The binder covers a largely helical patch on a bacteriocin transport accessory protein from Erysipelotrichales, where acidic side chains lie among alanines, a tyrosine and several aliphatic residues.

Target: MRLRYKWLTVLLLALCCGCQAHRAKAEVKEVTIYDVAAMVEEKQSFVVVLTQSMCSSCKDFKTMLSTWEPSQDTILYVVKLEEAAQQEGIVKELFPDFYATPGIYYLKKGAVSDRFSASDYRSCTEAFTAWIKKHE

Starting antibody Fv: VH: QVQLQQSDAELVKPGASVKISCKASGYNSIYYIIHWVKQKPEQGLEWIGYILPSYGHAKYNEKFKGKATLTADKSSSTAYMQLNSLTSEDSAVYFCKMRVPHYWGQGTTLTVSS VL: DIVMTQSQKFMSTSLGNRVSVTCKASQNVNNNVAWFQQKPGQSPKTLIYSASNRASGVPDRFTGSGSGTDFTLTINNVQSEDLAEYFCQQKELTILTFGGGTKLEIK

In silico complex, binder last:
């Protein structure tokens, strides 16, 4: 009884300390341009990042993302454009203003609604966090 | 107003192949994503995959890779699912569906019997 | 893979009662949940999409609620025509996952 009572007291304190708000997580999901097209056709809302391997800004952005703490659970869909040579038309059709990687877009109900850009993608944490929060 | 009309029920022998059709009508002009779903009486609903008719591209549930092949004919607004190497486990009702907007075909019953 | 669990396989009720069908996702699916009604011998019919939005032509006695992992379809004032099986469904990257279904019987 006394040990059980002490255990319950410790558990309540641990639960109170451990019951701090859920920490939001960023998830990076690699997808194909066809996955993006399917999401668009189904009027989904999401964030997409168009990348390629020979893109220093893409590398900088990925480095920033590796320690990024979003304000809410966030999924970032990443497309590697290297595989899209025969699919160049689909990329232009989905993102008509795309000209250079990284292409970072918010789509709302299947339509491009906003684009994020930075002068320095390694140090864009605050700007990107604000941009994501704008689309909650 | 939107209808997804599926082909008639099929009775086939093990080892055969079958091709089920899903024709969209009353739908505005462009090809929409078509999903395929399997329903067995006691196992519920299973997603097989989808076809993007606009691009001729299909995505599959890993469980159905090699079993199902999804294609489409844009000119006739018809999607197709071919099922290969049929066994009794393939006996089910198969639906095509759109998710946006949400419409279901009437279903196609497949019976695989020796 | 995301698993959708409907722990209630069967439910029985009387006309006019309120029933709740529950569905639990194995991970956060935000509001990407739909509910379907399937009457015997028929194809499914959409009742609710995006967790809480009623589909066109669906009576207002059907309501959807929940977000994240816990979702509920509530049927108020149950009618005899509500004899059906009810399924939840989630989507991820246009991949669909269905719950096992809940059969509603009317006494």
């Amino acid at each position: 009884m006394r040990l059980r009572y002490k255990w319950l007291t410790v558990l309540l304190l641990a639960l109170c300390c451990g019951c701090q708000a859920h920490r939001a997580k960023a998830e990076v999901k690699e997808v194909t341009i066809y996955d993006v097209a399917a999401m668009v056709e189904e009027k989904q809302s999401f964030v997409v990042v168009l990348t390629q391997s020979m893109c220093s800004s893409c590398k900088d952005f990925k480095t920033m993302l590796s320690t990024w703490e979003p304000s809410q659970d966030t999924i970032l869909y990443v497309v590697k454009l290297e595989e899209a040579a025969q699919q160049e038309g689909i990329v232009k059709e989905l993102f008509p203003d795309f000209y250079a990687t990284p292409g970072i877009y918010y789509l709302k109900k299947g339509a491009v609604s906003d684009r994020f850009s930075a002068s320095d993608y390694r140090s864009c944490t605050e700007a990107f966090t604000a941009w994501i929060k704008k689309h909650e | 107003q939107v209808q997804l009309q599926q082909s008639d029920a099929e009775l086939v022998k093990p080892g055969a192949s079958v091709k089920i059709s899903c024709k969209a009508s009353g739908y505005n002009s462009i090809y929409y994503i078509i999903h395929w779903v399997k329903q067995k009486p006691e196992q519920g609903l299973e997603w097989i995959g989808y076809i993007l008719p606009s691009y001729g591209h299909a995505k599959y549930n890993e469980k159905f890779k090699g079993k199902a092949t999804l294609t489409a004919d844009k000119s006739s607004s018809t999607a197709y699912m071919q099922l290969n190497s049929l066994t009794s486990e393939d006996s089910a009702v198969y639906f095509c569906k759109m998710r946006v907007p949400h419409y279901w075909g009437q279903g196609t019953t497949l019976t695989v019997s020796s | 893979d995301i698993v959708m669990t409907q722990s209630q396989k069967f439910m029985s009720t009387s006309l006019g009662n309120r029933v709740s069908v529950t569905c639990k996702a194995s991970q956060n699916v935000n509001n990407n949940v739909a509910w379907f009604q399937q009457k015997p011998g028929q194809s499914p019919k959409t009742l609710i999409y995006s967790a809480s939005n009623r589909a066109s032509g669906v009576p207002d006695r059907f309501t959807g609620s929940g977000s994240g992992t816990d979702f509920t379809l509530t049927i108020n004032n149950v009618q005899s025509e509500d004899l059906a099986e009810y399924f939840c469904q989630q989507k991820e990257l246009t991949i669909l996952t269905f719950g096992g279904g809940t059969k509603l019987e009317i006494k």

Binder residues are marked heavy or light and numbered sequentially along each chain; unmarked residues belong to the target. However plausible they look, all structures and binding effects here are computed, not measured.

The first round tries heavy Y31L/Y50K. Heavy Y31 only grazes E41, while heavy Y50 rests on A38. In silico, affinity falls far below that of the starting design, which remains the current lead. No reliable pose emerges, and neither change can be blamed alone.

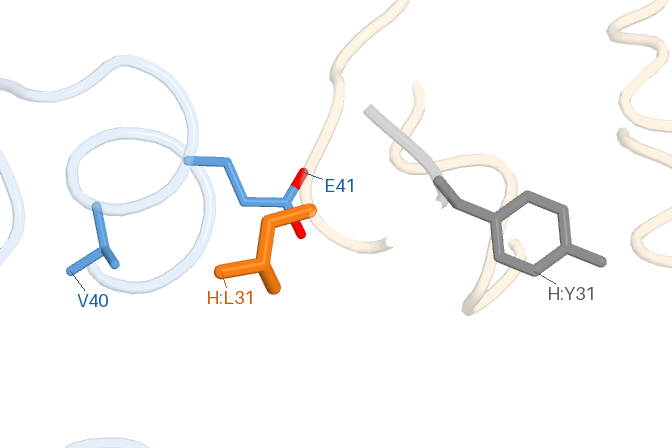
Heavy Y31L overlaid on the lead's pose near V40 and E41, with the old side chain gray, the new one orange and target residues blue. In every panel, a dashed line is a polar contact in that particular model; only those that persist from model to model count as bonds in the text.

Round two pairs heavy Y50A with light T94A. Both original residues touch A38, and the threonine also meets E42 and hydrogen-bonds to Q44. This variant is predicted to bind far less tightly than the current lead. It cannot be placed with confidence, perhaps because alanines leave too much surface uncovered.

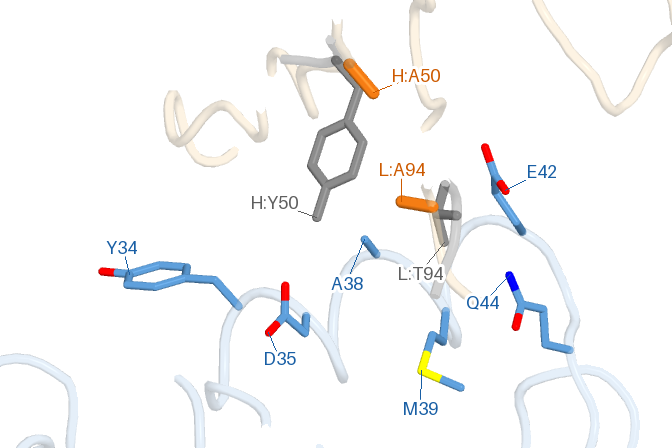
Heavy Y50A and light T94A overlaid near A38, E42 and Q44.

Heavy V100T replaces a valine lying against E42 and K43. With it, the binder likely ranks alongside the current lead in predicted affinity, so valine stays. The similarly shaped threonine keeps both contacts and hydrogen-bonds to the E42 backbone, which may only repay the cost of taking its hydroxyl out of water.

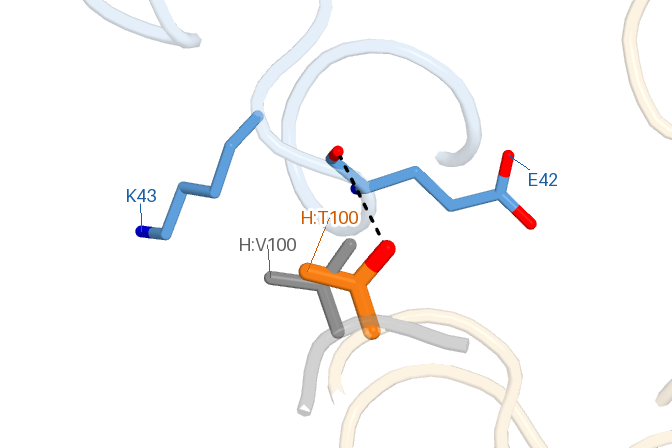
Heavy V100T beside E42 and K43.

Round four combines heavy H35K/R99E with light T94R. All three original residues meet E42, through a hydrogen bond, a salt bridge and packing respectively. Once the changes are introduced, the modelled interaction weakens sharply. No dependable pose remains; a glutamate facing E42 is one plausible cause.

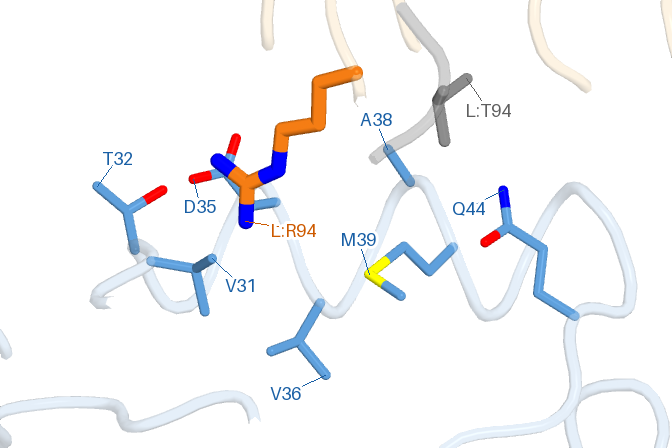
Light T94R overlaid near D35, A38, M39 and Q44.

Light L93P alters a CDR-L3 leucine seated on V31, M39 and Y77. The prediction is improved binding, and the variant becomes the current lead. Proline retains M39 and Y77 and adds a backbone hydrogen bond to Q44, while light E92 gains packing against K29 and a hydrogen bond to Y77. The ring may hold the loop in a useful shape.

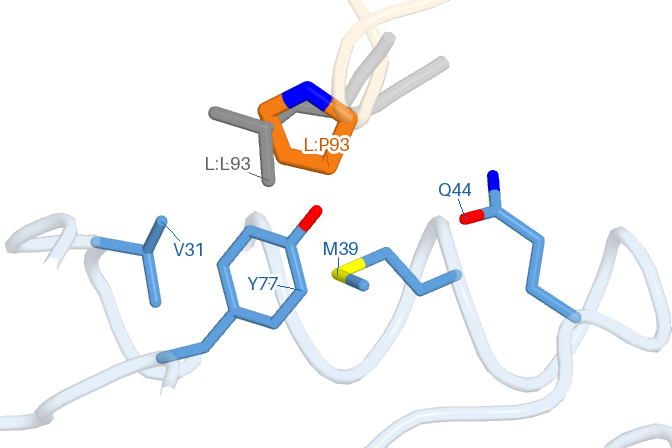
Light L93P among V31, M39, Q44 and Y77.

Heavy H35G/Y55L/R99L replaces two polar partners of E42, plus a tyrosine that touches Y34, A37 and I90 and hydrogen-bonds to E93. Predicted affinity appears far lower than the current lead's. The complex has no trustworthy geometry, possibly because two target glutamates lose partners together.

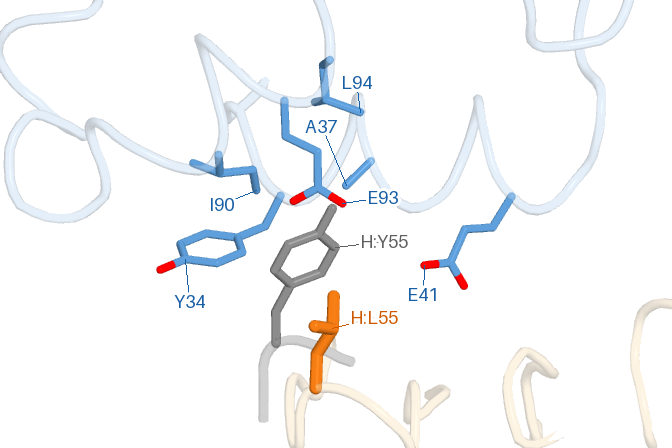
Heavy Y55L overlaid near Y34, A37, I90 and E93.

Round seven makes heavy H35L alone, at the histidine bonded to E42. Computed affinity declines. Leucine finds no lasting contact, and packing on A37, A38 and E42 thins elsewhere, although heavy Y27 and heavy S29 gain hydrogen bonds to E41. The looser packing may matter as much as the missing bond.

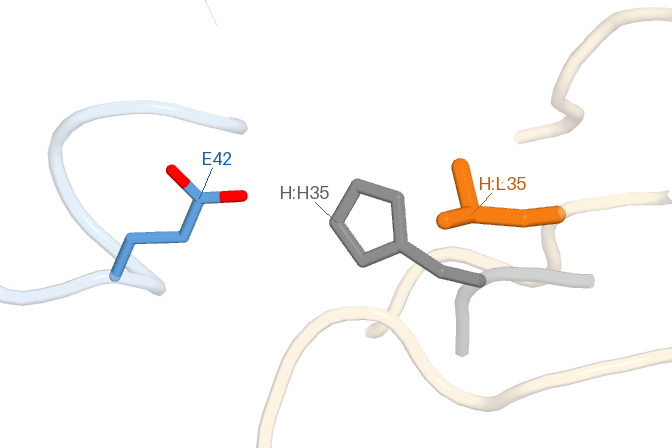
Heavy H35L with E42.

Heavy R99Q changes the CDR-H3 arginine that forms a salt bridge with E42. The variant is expected to bind more tightly and becomes the current lead. Glutamine still lies against E42, heavy Y27 and heavy S29 bond to E41, and heavy Y31 reaches A37. The salt bridge, the heavy H35 bond and some packing disappear, so the gain may come from CDR-H1 settling differently on the helix.

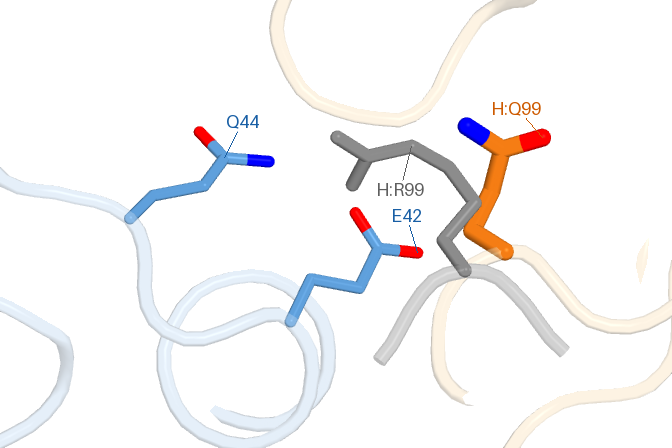
Heavy R99Q near E42 and Q44.

Next comes heavy Y31L/Y32F. Heavy Y31 now spans A37, E41, I90 and L94 and hydrogen-bonds to E93, whereas heavy Y32 merely brushes E41. With these changes, the binder is predicted to rank below the current lead. Leucine reaches only V40 and E41, and phenylalanine stays peripheral. The lost reach at heavy position 31 is the likelier cause, though it is not isolated.

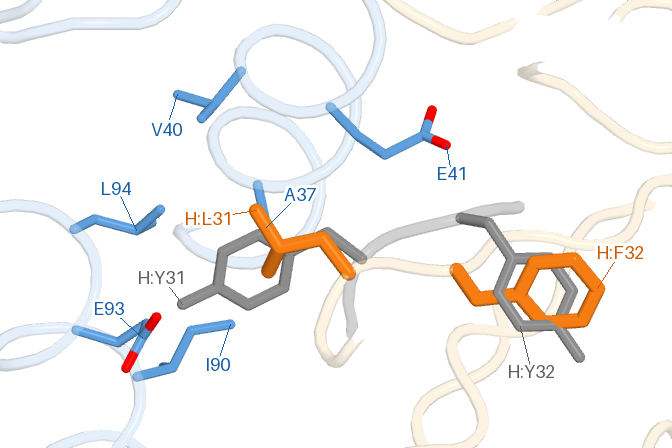
Heavy Y31L/Y32F with A37, V40, E41, I90, E93 and L94.

Light P93G removes the ring resting on V31, M39 and Y77. Once glycine is in place, the computed interaction weakens greatly. No convincing pose is found. Glycine offers no side chain for this hydrophobic patch and probably loosens the loop.

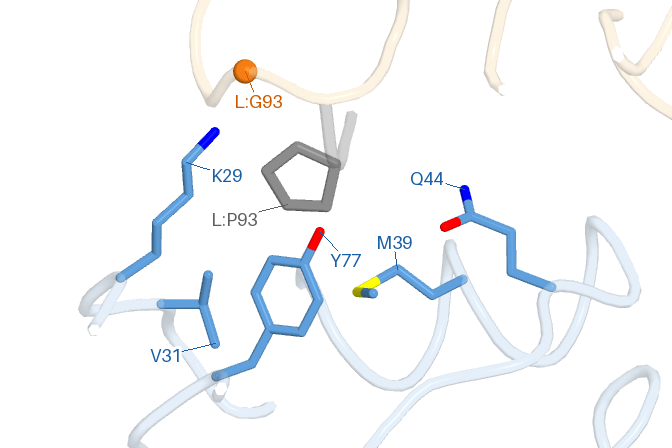
Light P93G overlaid near V31, M39, Q44 and Y77.

Round eleven joins heavy P53I with light E92D. The proline has no steady target contact; the glutamate pairs with K29 and hydrogen-bonds to Y77. Modelling indicates improved binding, and both changes carry forward. Aspartate keeps only the salt bridge, and isoleucine stays off the target. Elsewhere heavy I33 meets E41, and heavy Q99 bonds to E41 and the A38 backbone. Contacts at the changed sites do not explain the gain.

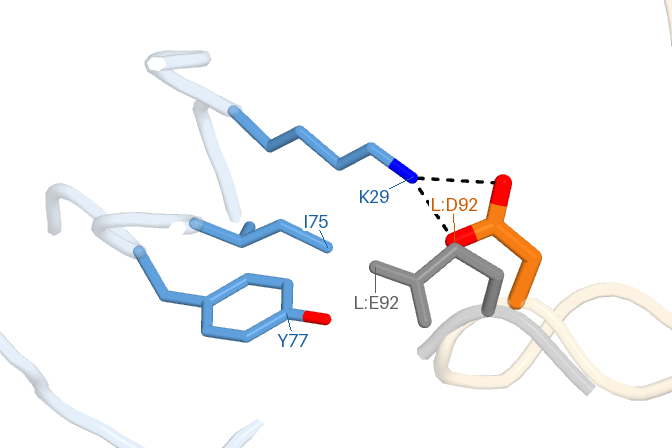
Light E92D with K29, I75 and Y77.

Round twelve tries heavy I33L/H57T with light T94N. Heavy I33 covers A38 and E41, heavy H57 leans on Y34, and light T94 now hydrogen-bonds to D35. The variant's modelled affinity seems much lower than the current lead's. Without a credible pose, the cause remains unresolved.

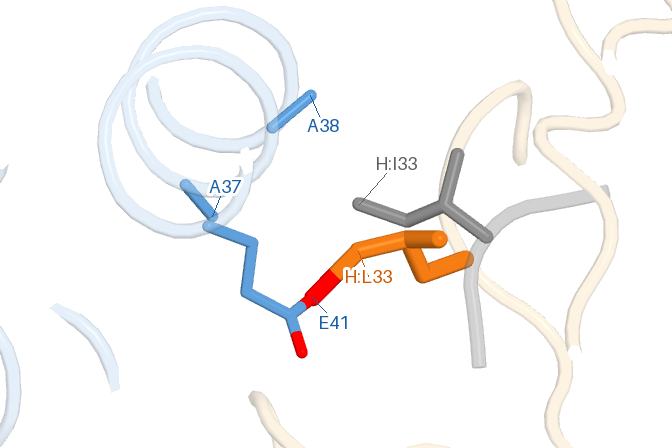
Heavy I33L near A37, A38 and E41.

Heavy Y55F/Q99H arrives with light P93L. The tyrosine touches Y34, E88 and I90 and bonds to E93; the glutamine engages A38, E41 and E42; the proline contacts V31, M39, Q44 and Y77. In silico, affinity improves, making this the current lead. Phenylalanine lies across E88, G89, I90 and E93, histidine hydrogen-bonds to E42, and the restored leucine meets V31 and D35. Together these may outweigh a lost salt bridge between heavy K59 and D35.

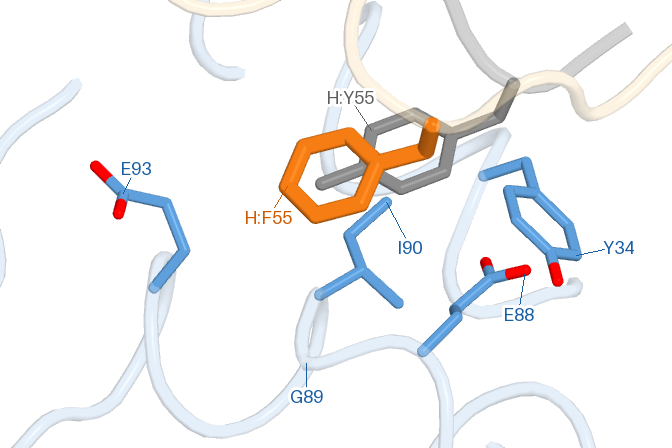
Heavy Y55F among Y34, E88, G89, I90 and E93.

Round fourteen makes heavy I33V/V100L and light L93R. The original residues cover A38 and E41, E41 and E42, and V31 and D35, respectively. Binding is predicted to be far weaker than the current lead's. The binder adopts another pose, with heavy V33 on Y34, heavy L100 on E82 and light R93 unengaged, which suggests that the new side chains together fit the old site poorly.

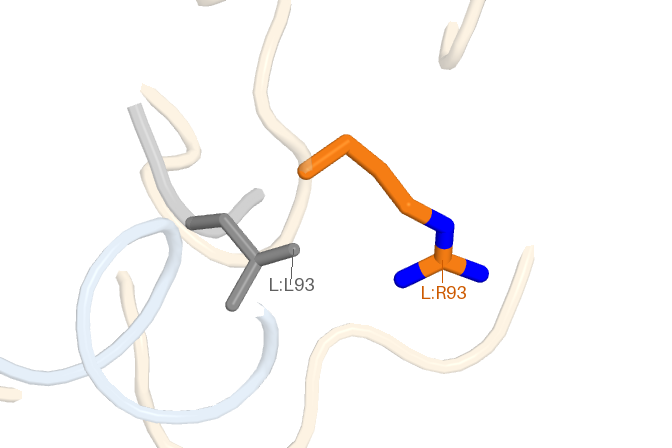
Light L93R, with the earlier binder overlaid on the variant's pose.

Heavy Y31V/H57M is combined with light K91P. The tyrosine touches A37, E41, E93 and L94, the histidine touches Y34, and the lysine forms a salt bridge with E42. So changed, the binder likely ranks far below the current lead in computed affinity. Methionine keeps Y34, but valine misses E93 and L94, and proline scarcely reaches E42. Lost reach and lost charge may both contribute.

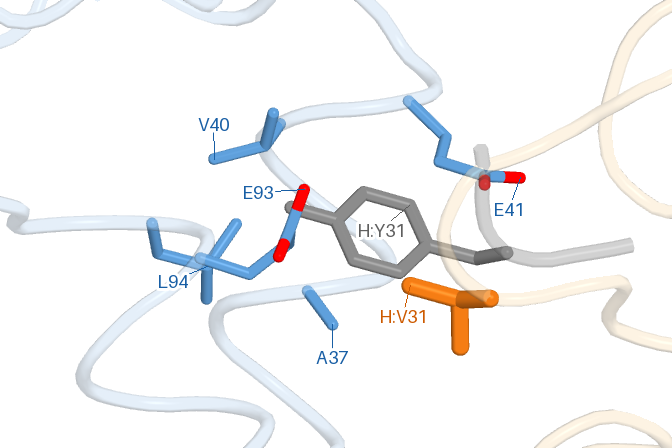
Heavy Y31V with A37, E41, E93 and L94.

Heavy I33L/H99L replaces the isoleucine on A38 and E41 and the histidine bonded to E42. Once both are introduced, the predicted interaction weakens greatly. Both leucines touch E42, but neither side chain can hydrogen-bond to it. Despite new bonds to E41 and E42 elsewhere, heavy F55, light K91 and light L93 lose packing. Crowding a carboxylate with nonpolar groups may be costly.

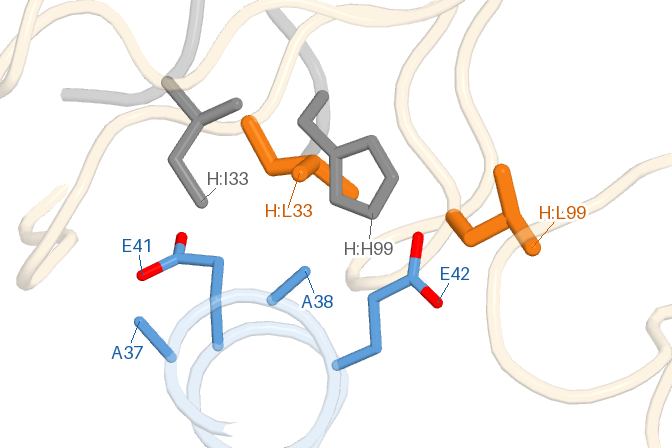
Heavy I33L/H99L beside A37, A38, E41 and E42.

The best design overall comes from round thirteen. It carries heavy P53I/Y55F/R99H and light E92D, has a confidently modelled interface, and is predicted to bind far better than the start.

Final sequence: VH: QVQLQQSDAELVKPGASVKISCKASGYNSIYYIIHWVKQKPEQGLEWIGYILISFGHAKYNEKFKGKATLTADKSSSTAYMQLNSLTSEDSAVYFCKMHVPHYWGQGTTLTVSS VL: DIVMTQSQKFMSTSLGNRVSVTCKASQNVNNNVAWFQQKPGQSPKTLIYSASNRASGVPDRFTGSGSGTDFTLTINNVQSEDLAEYFCQQKDLTILTFGGGTKLEIK

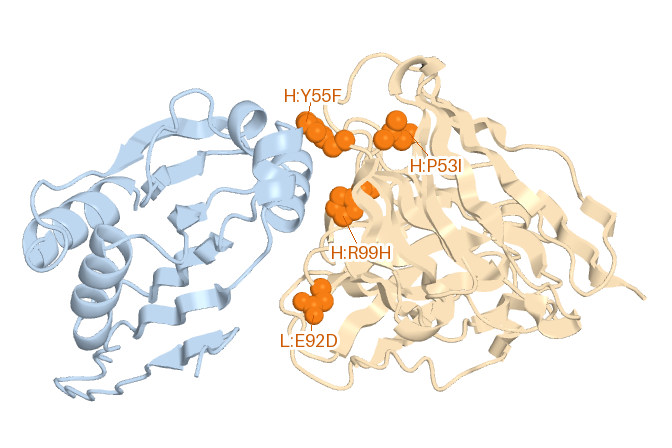
The final complex, with the target pale blue, the binder pale orange and side chains that differ from the start as orange spheres.

Against this target, the predictions favor polar partners for the central glutamates: heavy S29 at E41, and light K91 with histidine at heavy position 99 at E42. Glutamine also serves at that position and outranks arginine, so a salt bridge is not automatically best. Around this center they favor aromatic reach, with heavy Y31 spanning A37 to L94 and heavy F55 over I90. Heavy I33 covers A38, heavy L52 and heavy H57 cover Y34, and heavy position 100 accepts valine or threonine. On the light chain, they favor an acid at position 92, leucine or proline at 93 against V31, and threonine at 94 near D35.

They disfavor glycine at light position 93 and leucine at heavy position 35. On the less direct evidence of combined changes, they also disfavor smaller aliphatic residues at heavy position 31, acidic or aliphatic ones at heavy position 99, and replacement of heavy I33, heavy Y50 or light T94.